The binder covers a surface of the bacterial enzyme 4-diphosphocytidyl-2-C-methyl-D-erythritol kinase that runs from an exposed strand, across a short helix, to a pocket beside a glycine-rich loop.

Target: MPTKTATLMAPAKINLHLRILGLRQDGYHELRTLFHPVSTLCDTLAVEPGPDGDFYLRCPDNPALEGPSNLVYRAWKAYGEATGFQPGLFVTLTKRIPMGGGLGGGSSDAAAMLRHLQSLAADRALAPDRLNAMAARLGADVPFFLMDGPAMAEGIGERLTPAPVNLSGLTLVLACPDIHVDTAWAFRAFDTAARLEPREFLTTSALNTKNASPVSPLPIVNDFEPVVFQAHPRLREIKEKLIRDRASAAAMSGSGASLFGLFRDRGVGVSAARALEREGVSVHLQTL

Starting binder, a 64-residue minibinder: MTFEEYFEQFMEAAEKMEEKFGYNPDDDDDYPNPEAAKYSIDTPEGRKLRYDFLKKFYDFMQKQ

Predicted complex (target, then binder):
């Protein structure tokens, strides 16, 4: 039996840098973003053998996720259709990454499943470019979670280059307020505020043939912040509080609503986190 | 519990999640996924996909 019991870890991400470069003629936005994993905030997938060709899903804390829309199932289905390798699995999904928070939890879950299937498929495993294309069709962030570290993403988020970012020793304070920002809305609000018109974009490969890696240092910024903070002033207040509490940098992750602060001093970061918790904000801490 | 009762409890929970997060609350990408509408609880097609998926799990568990 090639299938074994395994526990897969699906980490969160943050965006250290997010620029919306413009609106394409096809209606998609050209982005540039720097992804960084949050390795201590993970969903888990407990994977057990099942009848061949069958997939069963439990998510005890969130039973509504036990359906065919779940990206873990969609990853398993897509992999089987592409490769003919469709092992029977029971999956228990434990969600810990705040949903709808700009942290990539569902995409990370999908990537964990794809990695697992790829490790089991032997001579049926996909070539890396085919695996990445499948990942991108499941979700724009899924290819990032197939990588082993920070990465610059371009295009609609799918063109990835490893990034030499080292944040070791900093304390990450990740504030996850119970506010949901719809990603499609955030793009429309940005377009209206920026008065964007569709235009043709050159590919990044044509523009960046001389670049060996993303230029460092990149500013820690997020282009969604002005429109999102206008609609949700509480998110602006949280960012400003992180800065007042001496974060060296702070920004929103994705289209929100999660915000992060990076602190050089762990004690200062812990104090900032506790202050936010006293205001009712869920907070995750990590020494990077 | 019958399957129909199980399915209706699932669908009630799914409605609450869609009201809070949209079509697919586990689809938390930086860019909207156009496939999410395929699974909408508001269409016969989306409801059938969910029904068939859950029925398979329910029937398996009844045999245990």
């Amino acid at each position: 039996m090639p299938t074994k019991t395994a526990t897969l870890m699906a980490p969160a991400k943050i965006n250290l840098h997010l620029r919306i470069l413009g609106l394409r003629q096809d209606g998609y936005h050209e982005l540039r973003t720097l992804f960084h994993p949050v390795s201590t905030l993970c969903d888990t997938l407990a994977v057990e053998p099942g009848p061949d060709g069958d997939f069963y899903l439990r998510c005890p804390d969130n039973p509504a996720l036990e359906g065919p829309s779940n990206l873990v199932y969609r990853a398993w289905k897509a992999y089987g259709e592409a490769t003919g390798f469709q092992p029977g699995l029971f999956v228990t999904l434990t969600k810990r990454i705040p949903m709808g928070g700009g942290l990539g939890g569902g995409s990370s879950d999908a990537a964990a499943m794809l990695r697992h299937l790829q490790s089991l498929a032997a001579d049926r495993a996909l070539a890396p470019d085919r695996l990445n294309a499948m990942a991108a069709r499941l979700g724009a962030d899924v290819p990032f979670f197939l990588m082993d570290g920070p990465a610059m993403a371009e295009g609609i988020g799918e063109r990835l280059t490893p990034a030499p970012v080292n944040l070791s020793g900093l304390t990450l304070v990740l504030a996850c307020p119970d506010i949901h920002v719809d990603t499609a809305w955030a793009f429309r609000a940005f377009d209206t505020a920026a008065r964007l018109e569709p235009r043709e974009f050159l590919t990044t490969s044509a523009l960046n043939t001389k670049n060996a890696s993303p230029v460092s240092p990149l500013p820690i910024v997020n282009d969604f912040e002005p429109v999102v903070f206008q609609a949700h002033p509480r998110l602006r207040e949280i960012k400003e509080k992180l800065i007042r509490d001496r974060a060296s940098a702070a920004a929103m992750s994705g289209s929100g609503a999660s915000l992060f602060g990076l602190f050089r001093d762990r004690g200062v970061g812990v104090s900032a986190a506790r202050a936010l918790e006293r205001e009712g904000v869920s907070v995750h801490l990590q020494t990077l | 519990m019958t399957f129909e009762e199980y399915f209706e409890q699932f669908m009630e929970a799914a409605e609450k999640m869609e009201e809070k997060f949209g079509y697919n609350p586990d689809d938390d990408d930086d860019y909207p996924n156009p496939e999410a509408a395929k699974y909408s609880i508001d269409t016969p097609e989306g409801r059938k996909l969910r029904y068939d998926f859950l029925k398979k799990f329910y029937d398996f568990m009844q045999k245990q």

The binder's two helices rest mainly on target residues 54–68, while the acidic loop between them reaches target Lys13, Lys95 and the glycine-rich stretch at 100–106. All structures and binding effects described here come from prediction, not experiment.

## Variant 1: F21R, K56Y

F21R with K56Y is strongly disfavored by the calculation. Binder Phe21 originally lies against target Met99, Gly100 and His180, and binder Lys56 forms a salt bridge with target Asp54. The binder now sits differently, with Arg21 near the like-charged target Arg159 and Tyr56 against target Pro219 and Ile220. Either loss could have unseated it.

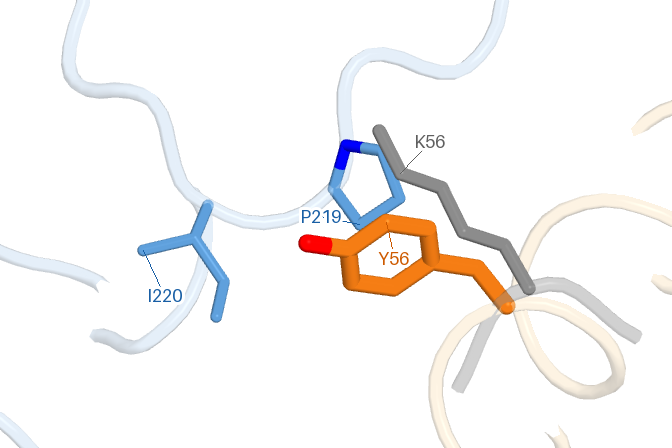
K56Y near target Pro219 and Ile220, with the old binder laid onto the new pose (old side chain gray, new orange, target residues blue). Each close-up shows one of several predicted models, with close polar atoms joined by dashes; only those that persist from model to model count as bonds in the text.

## Variant 2: M17W, D28Y, F57Y

Together, M17W, D28Y and F57Y are predicted to be neutral. Binder Trp17 adds contact with target Met99, and binder Tyr57 with target Phe90. Binder Tyr28 gives up the aspartate's hydrogen bonds to the backbone of target Gly100–Gly102 and only grazes Thr183. Added nonpolar contact may offset the polar losses.

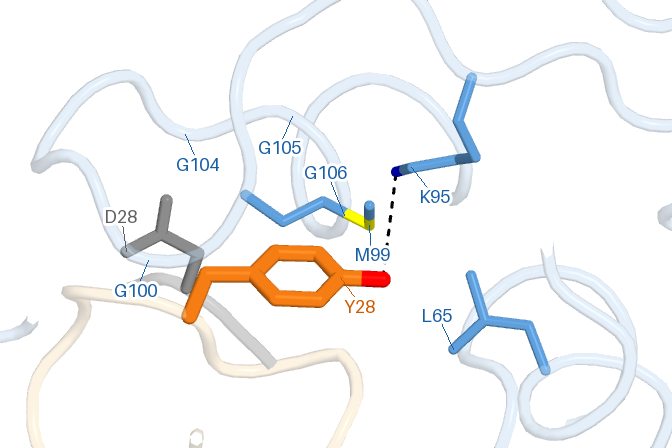
D28Y with target Met99, Gly100 and Gly104–Gly106.

## Variant 3: D27N, D29F, F53D

Computed binding falls sharply with D27N, D29F and F53D, and the binder cannot be placed reliably. Phenylalanine cannot reproduce binder Asp29's side-chain hydrogen bonding near target Ser107, Ala140 and Asp141. F53D puts a charge where a ring lay against target Pro68 and Tyr73. Both seem likelier causes than the change at binder Asp27, which made little contact.

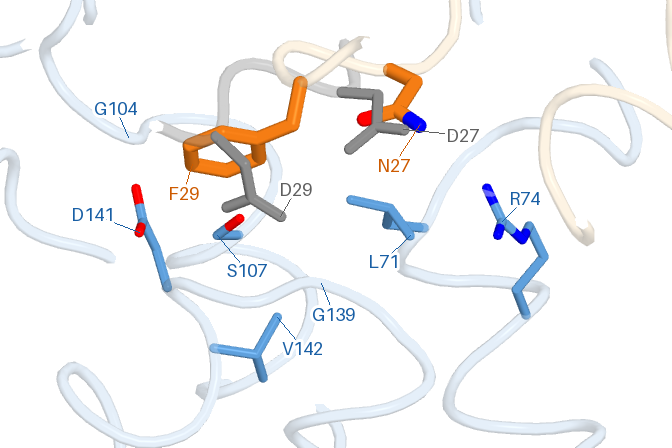
D29F and D27N, laid onto the earlier pose, near target Leu71, Ser107 and Asp141.

## Variant 4: F21Y, N33D, R50S

The modelled interaction gets stronger with F21Y, N33D and R50S. Binder Asp33 trades the asparagine's hydrogen bond to the target Leu138 backbone for a salt bridge with target Arg74. Binder Tyr21 keeps the same neighbors but loses a backbone hydrogen bond to target His180, and binder Ser50 still touches target Pro68. The new charge pair is a plausible cause, though it is not isolated. All three changes are carried forward.

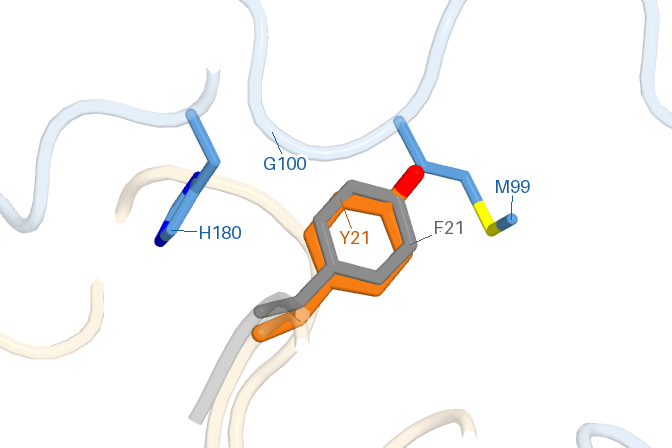
F21Y beside target Met99, Gly100 and His180.

## Variant 5: D30S, D33L, Y39N

With D30S, D33L and Y39N, the binder is predicted to bind more weakly than the best design so far. Binder Leu33 cannot pair with target Arg74, and binder Asn39 loses the tyrosine's contact with that arginine, although it hydrogen-bonds to the target Pro68 backbone. Binder position 30 also loses contact with target Phe187. Leaving Arg74 without either partner may explain the decline.

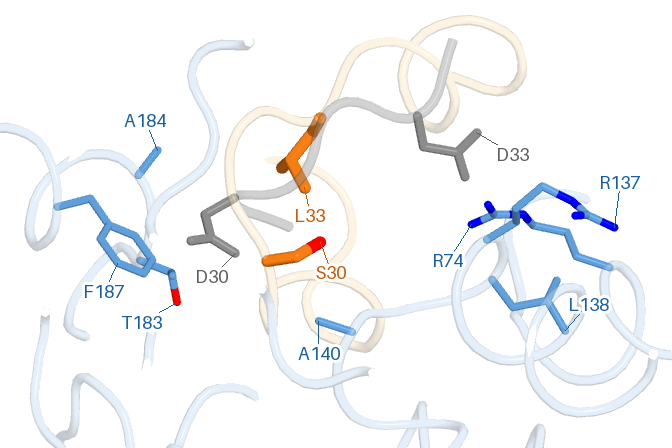
D30S and D33L near target Arg74, Ala140 and Phe187.

## Variant 6: D29Q, D30M

D29Q and D30M leave computed binding about level. In the model of the best design so far, these two binder aspartates make little contact. Gln29 hydrogen-bonds to target Ser107 and the backbone of Ala140 and Asp141, while Met30 touches target Leu31 and Phe187. Binder Tyr31 loses its hold on target Ala140 and its hydrogen bond to Ile156, perhaps cancelling the gains.

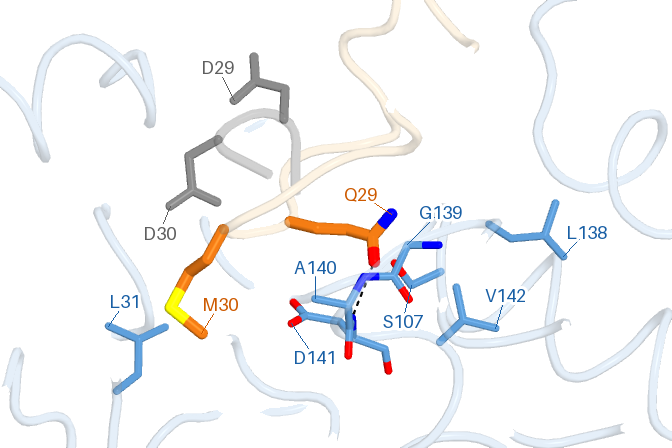
D29Q and D30M near target Leu31, Ser107 and Asp141, with the old binder laid onto the new pose.

## Variant 7: F57N, F60Y

The calculation is indifferent to F57N with F60Y. Binder Asn57 exchanges ring contacts with target Tyr56, Arg58 and Phe90 for hydrogen bonds to the backbone of target Leu57 and Glu66. Binder Tyr60 retains the phenylalanine's contacts with target Pro51, Tyr56 and Phe90. Exposed backbone apparently lets a polar side chain substitute at position 57.

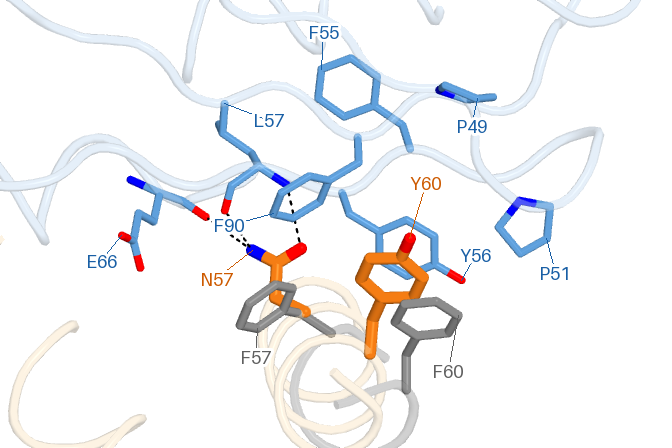
F60Y and F57N beside target Pro51, Tyr56, Leu57, Glu66 and Phe90.

## Variant 8: F53H, F60W

The modelled interaction is essentially unchanged by F53H and F60W. Binder His53 touches less of the target than phenylalanine did, but still meets target Pro68 and Tyr73, which may be enough. The larger binder Trp60 finds no new partners.

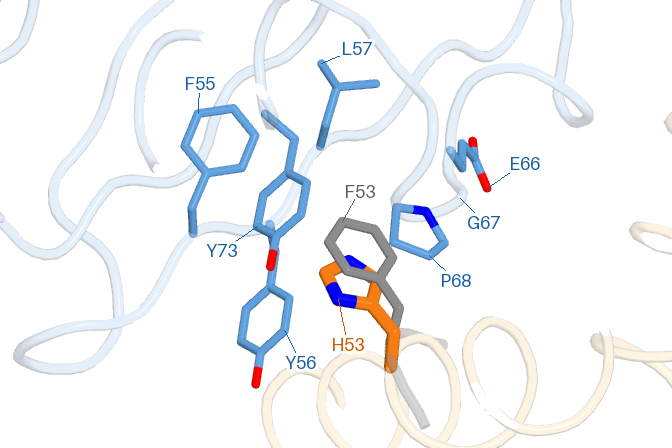
F53H near target Tyr56, Pro68 and Tyr73.

## Variant 9: Y31P, F53L, F57L

Y31P, F53L and F57L are jointly predicted to be neutral. Binder Pro31 keeps contact with target Tyr28 but loses Ala140 and Ile156. Binder Leu53 still covers target Pro68 and Tyr73, and binder Leu57 meets target Arg58 and Phe90. Aromatic rings therefore seem dispensable at these positions.

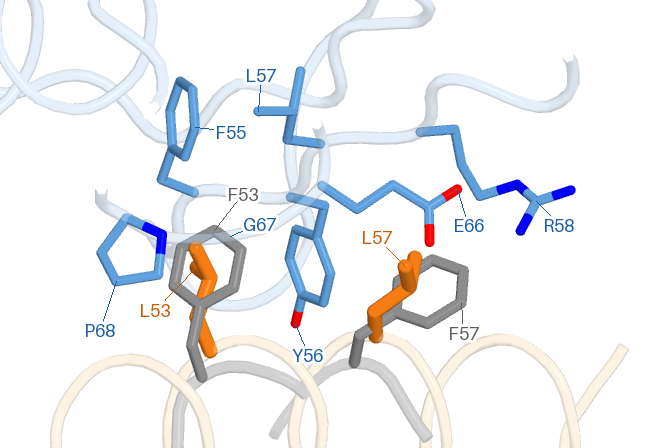
F53L and F57L along target Phe55–Arg58 and Glu66–Pro68.

## Variant 10: Y6L, K56I, M61F

Y6L, K56I and M61F are predicted to be highly deleterious, leaving the binder's placement uncertain. Previously, binder Tyr6 only brushed target Glu66, and binder Met61 touched target Phe90. Isoleucine cannot preserve binder Lys56's salt bridge to target Asp54, the clearest chemical loss, although the other changes may contribute.

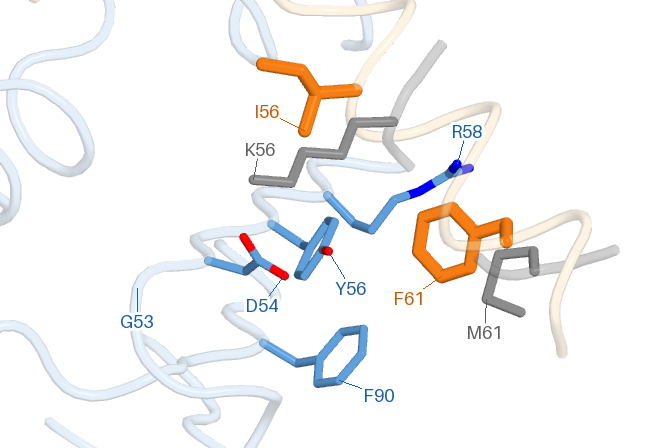
K56I and M61F near target Asp54, Tyr56 and Phe90.

## Variant 11: D27Y, F60E

The binder is predicted to bind more tightly with D27Y and F60E. Binder Asp27 had no consistent partner, whereas Tyr27 rests against target Leu71. Binder Glu60 loses target Pro51 but stays against Tyr56 and Phe90. The new hydrophobic contact and one fewer charge in a crowded acidic loop may help, but neither change is tested alone. Both are carried forward.

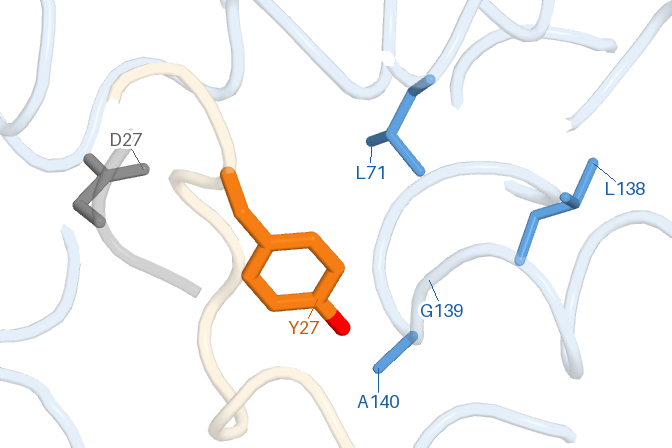
D27Y beside target Leu71, with the old binder laid onto the new pose.

## Variant 12: F10Y, E60Y

Computed binding goes down with F10Y and E60Y. Binder Tyr10 touches target Ala64 and Gly67 just as phenylalanine did, and binder Tyr60 regains target Pro51. These contacts do not explain the decline, though in the loop binder Tyr27 loses target Leu71 and binder Asp28 loses target Gly100.

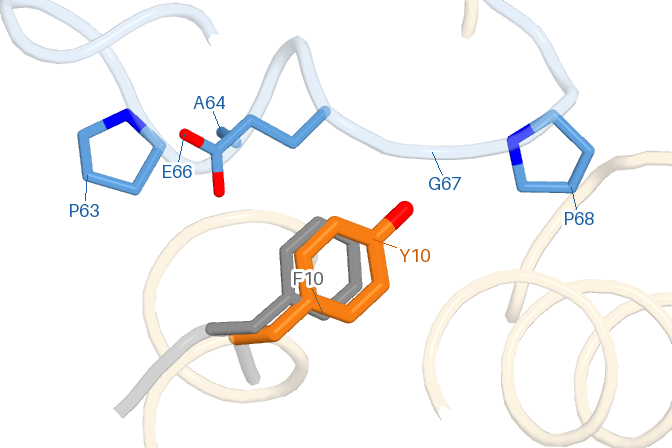
F10Y beside target Ala64 and Gly67.

## Variant 13: F10Y, L49I

F10Y paired with L49I is disfavored by the calculation. Binder Tyr10 again keeps the same partners, while binder Ile49 meets target Pro68 more fully than leucine did. Binder Asp28 loses a hydrogen bond to target Gly104. F10Y is shared with variant 12, suggesting that its hydroxyl is unwelcome on this nonpolar patch, though the contacts show no direct penalty.

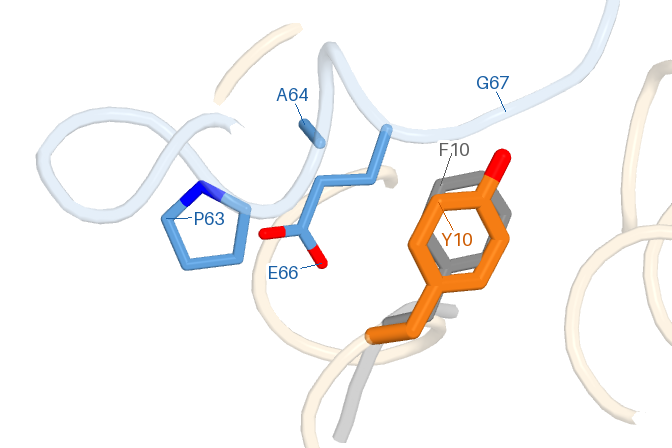
F10Y near target Pro63, Ala64, Glu66 and Gly67.

## Variant 14: K56S, F57V

The modelled interaction becomes much weaker with K56S and F57V. Short, uncharged binder Ser56 loses the salt bridge to target Asp54, and binder Val57 keeps target Tyr56 but loses Arg58. Binder Asp28 and Asp29 also shed hydrogen bonds to the target backbone. Since position 57 has tolerated several replacements, the missing lysine is the likelier cause.

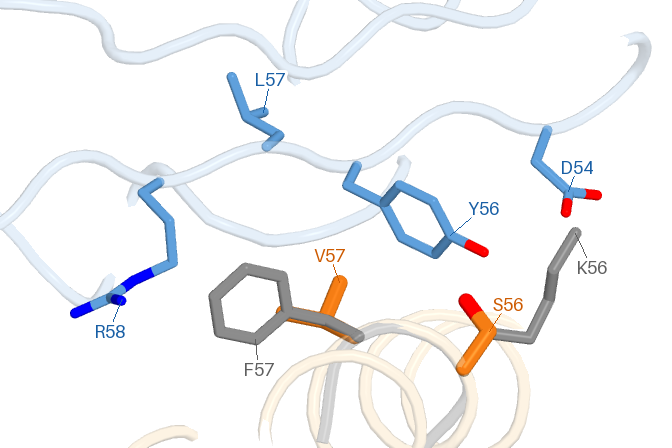
F57V and K56S beside target Asp54, Tyr56 and Arg58.

## Variant 15: D26N, K56Y

D26N with K56Y sends computed binding steeply down, and no dependable binding geometry emerges. The changes remove the charges behind two salt bridges, binder Asp26 with target Lys95 and binder Lys56 with target Asp54. Asparagine might ease repulsion from target Asp43 and Asp109, but any such relief appears insufficient.

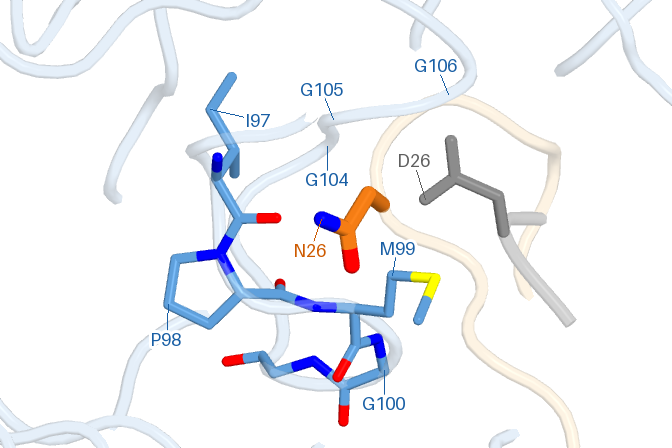
D26N, laid onto the earlier pose, near target Met99 and Gly104–Gly106.

## What the predictions favor

The best design overall is variant 11, which carries F21Y, D27Y, N33D, R50S and F60E and has a confidently modelled interface.

Final binder: MTFEEYFEQFMEAAEKMEEKYGYNPDYDDDYPDPEAAKYSIDTPEGRKLSYDFLKKFYDEMQKQ

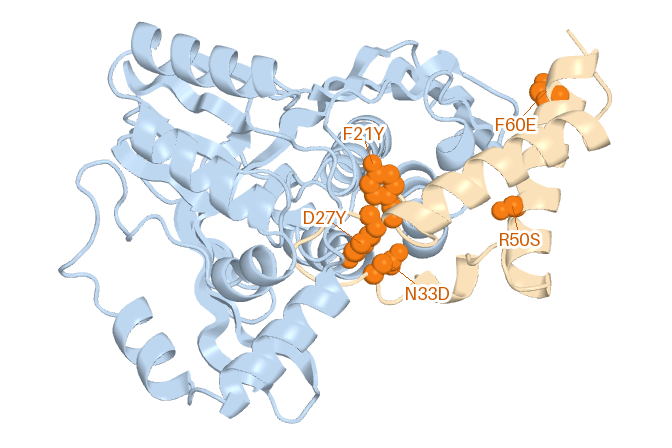
The final complex, with the target pale blue, the binder pale orange and side chains that differ from the start as orange spheres.

The predictions favor a binder held by charge pairs at separate sites: its Lys56 with target Asp54, its Asp33 with target Arg74, and its Asp26 with target Lys95. The case for Lys56 is strongest, since every variant replacing it is heavily disfavored, although it is never changed alone.

In the binder's loop, they favor Tyr27 against target Leu71 and Tyr39 beside target Arg74. Binder Asp28 hydrogen-bonds to the glycine-rich loop and binder Asp30 pairs with target Lys13, yet both are replaced in neutral variants. Position 29 appears to suit a hydrogen-bonding side chain, aspartate or glutamine.

On the binder's helices, the calculation favors phenylalanine at 10 and an uncharged side chain at 53 that covers target Pro68 and Tyr73, while positions 57 and 60 are more permissive. On this evidence, the changes to avoid are loss of the Lys56, Asp33 or Asp26 charges, tyrosine at 10, arginine at 21, phenylalanine at 29 and aspartate at 53, though each is seen only alongside other changes.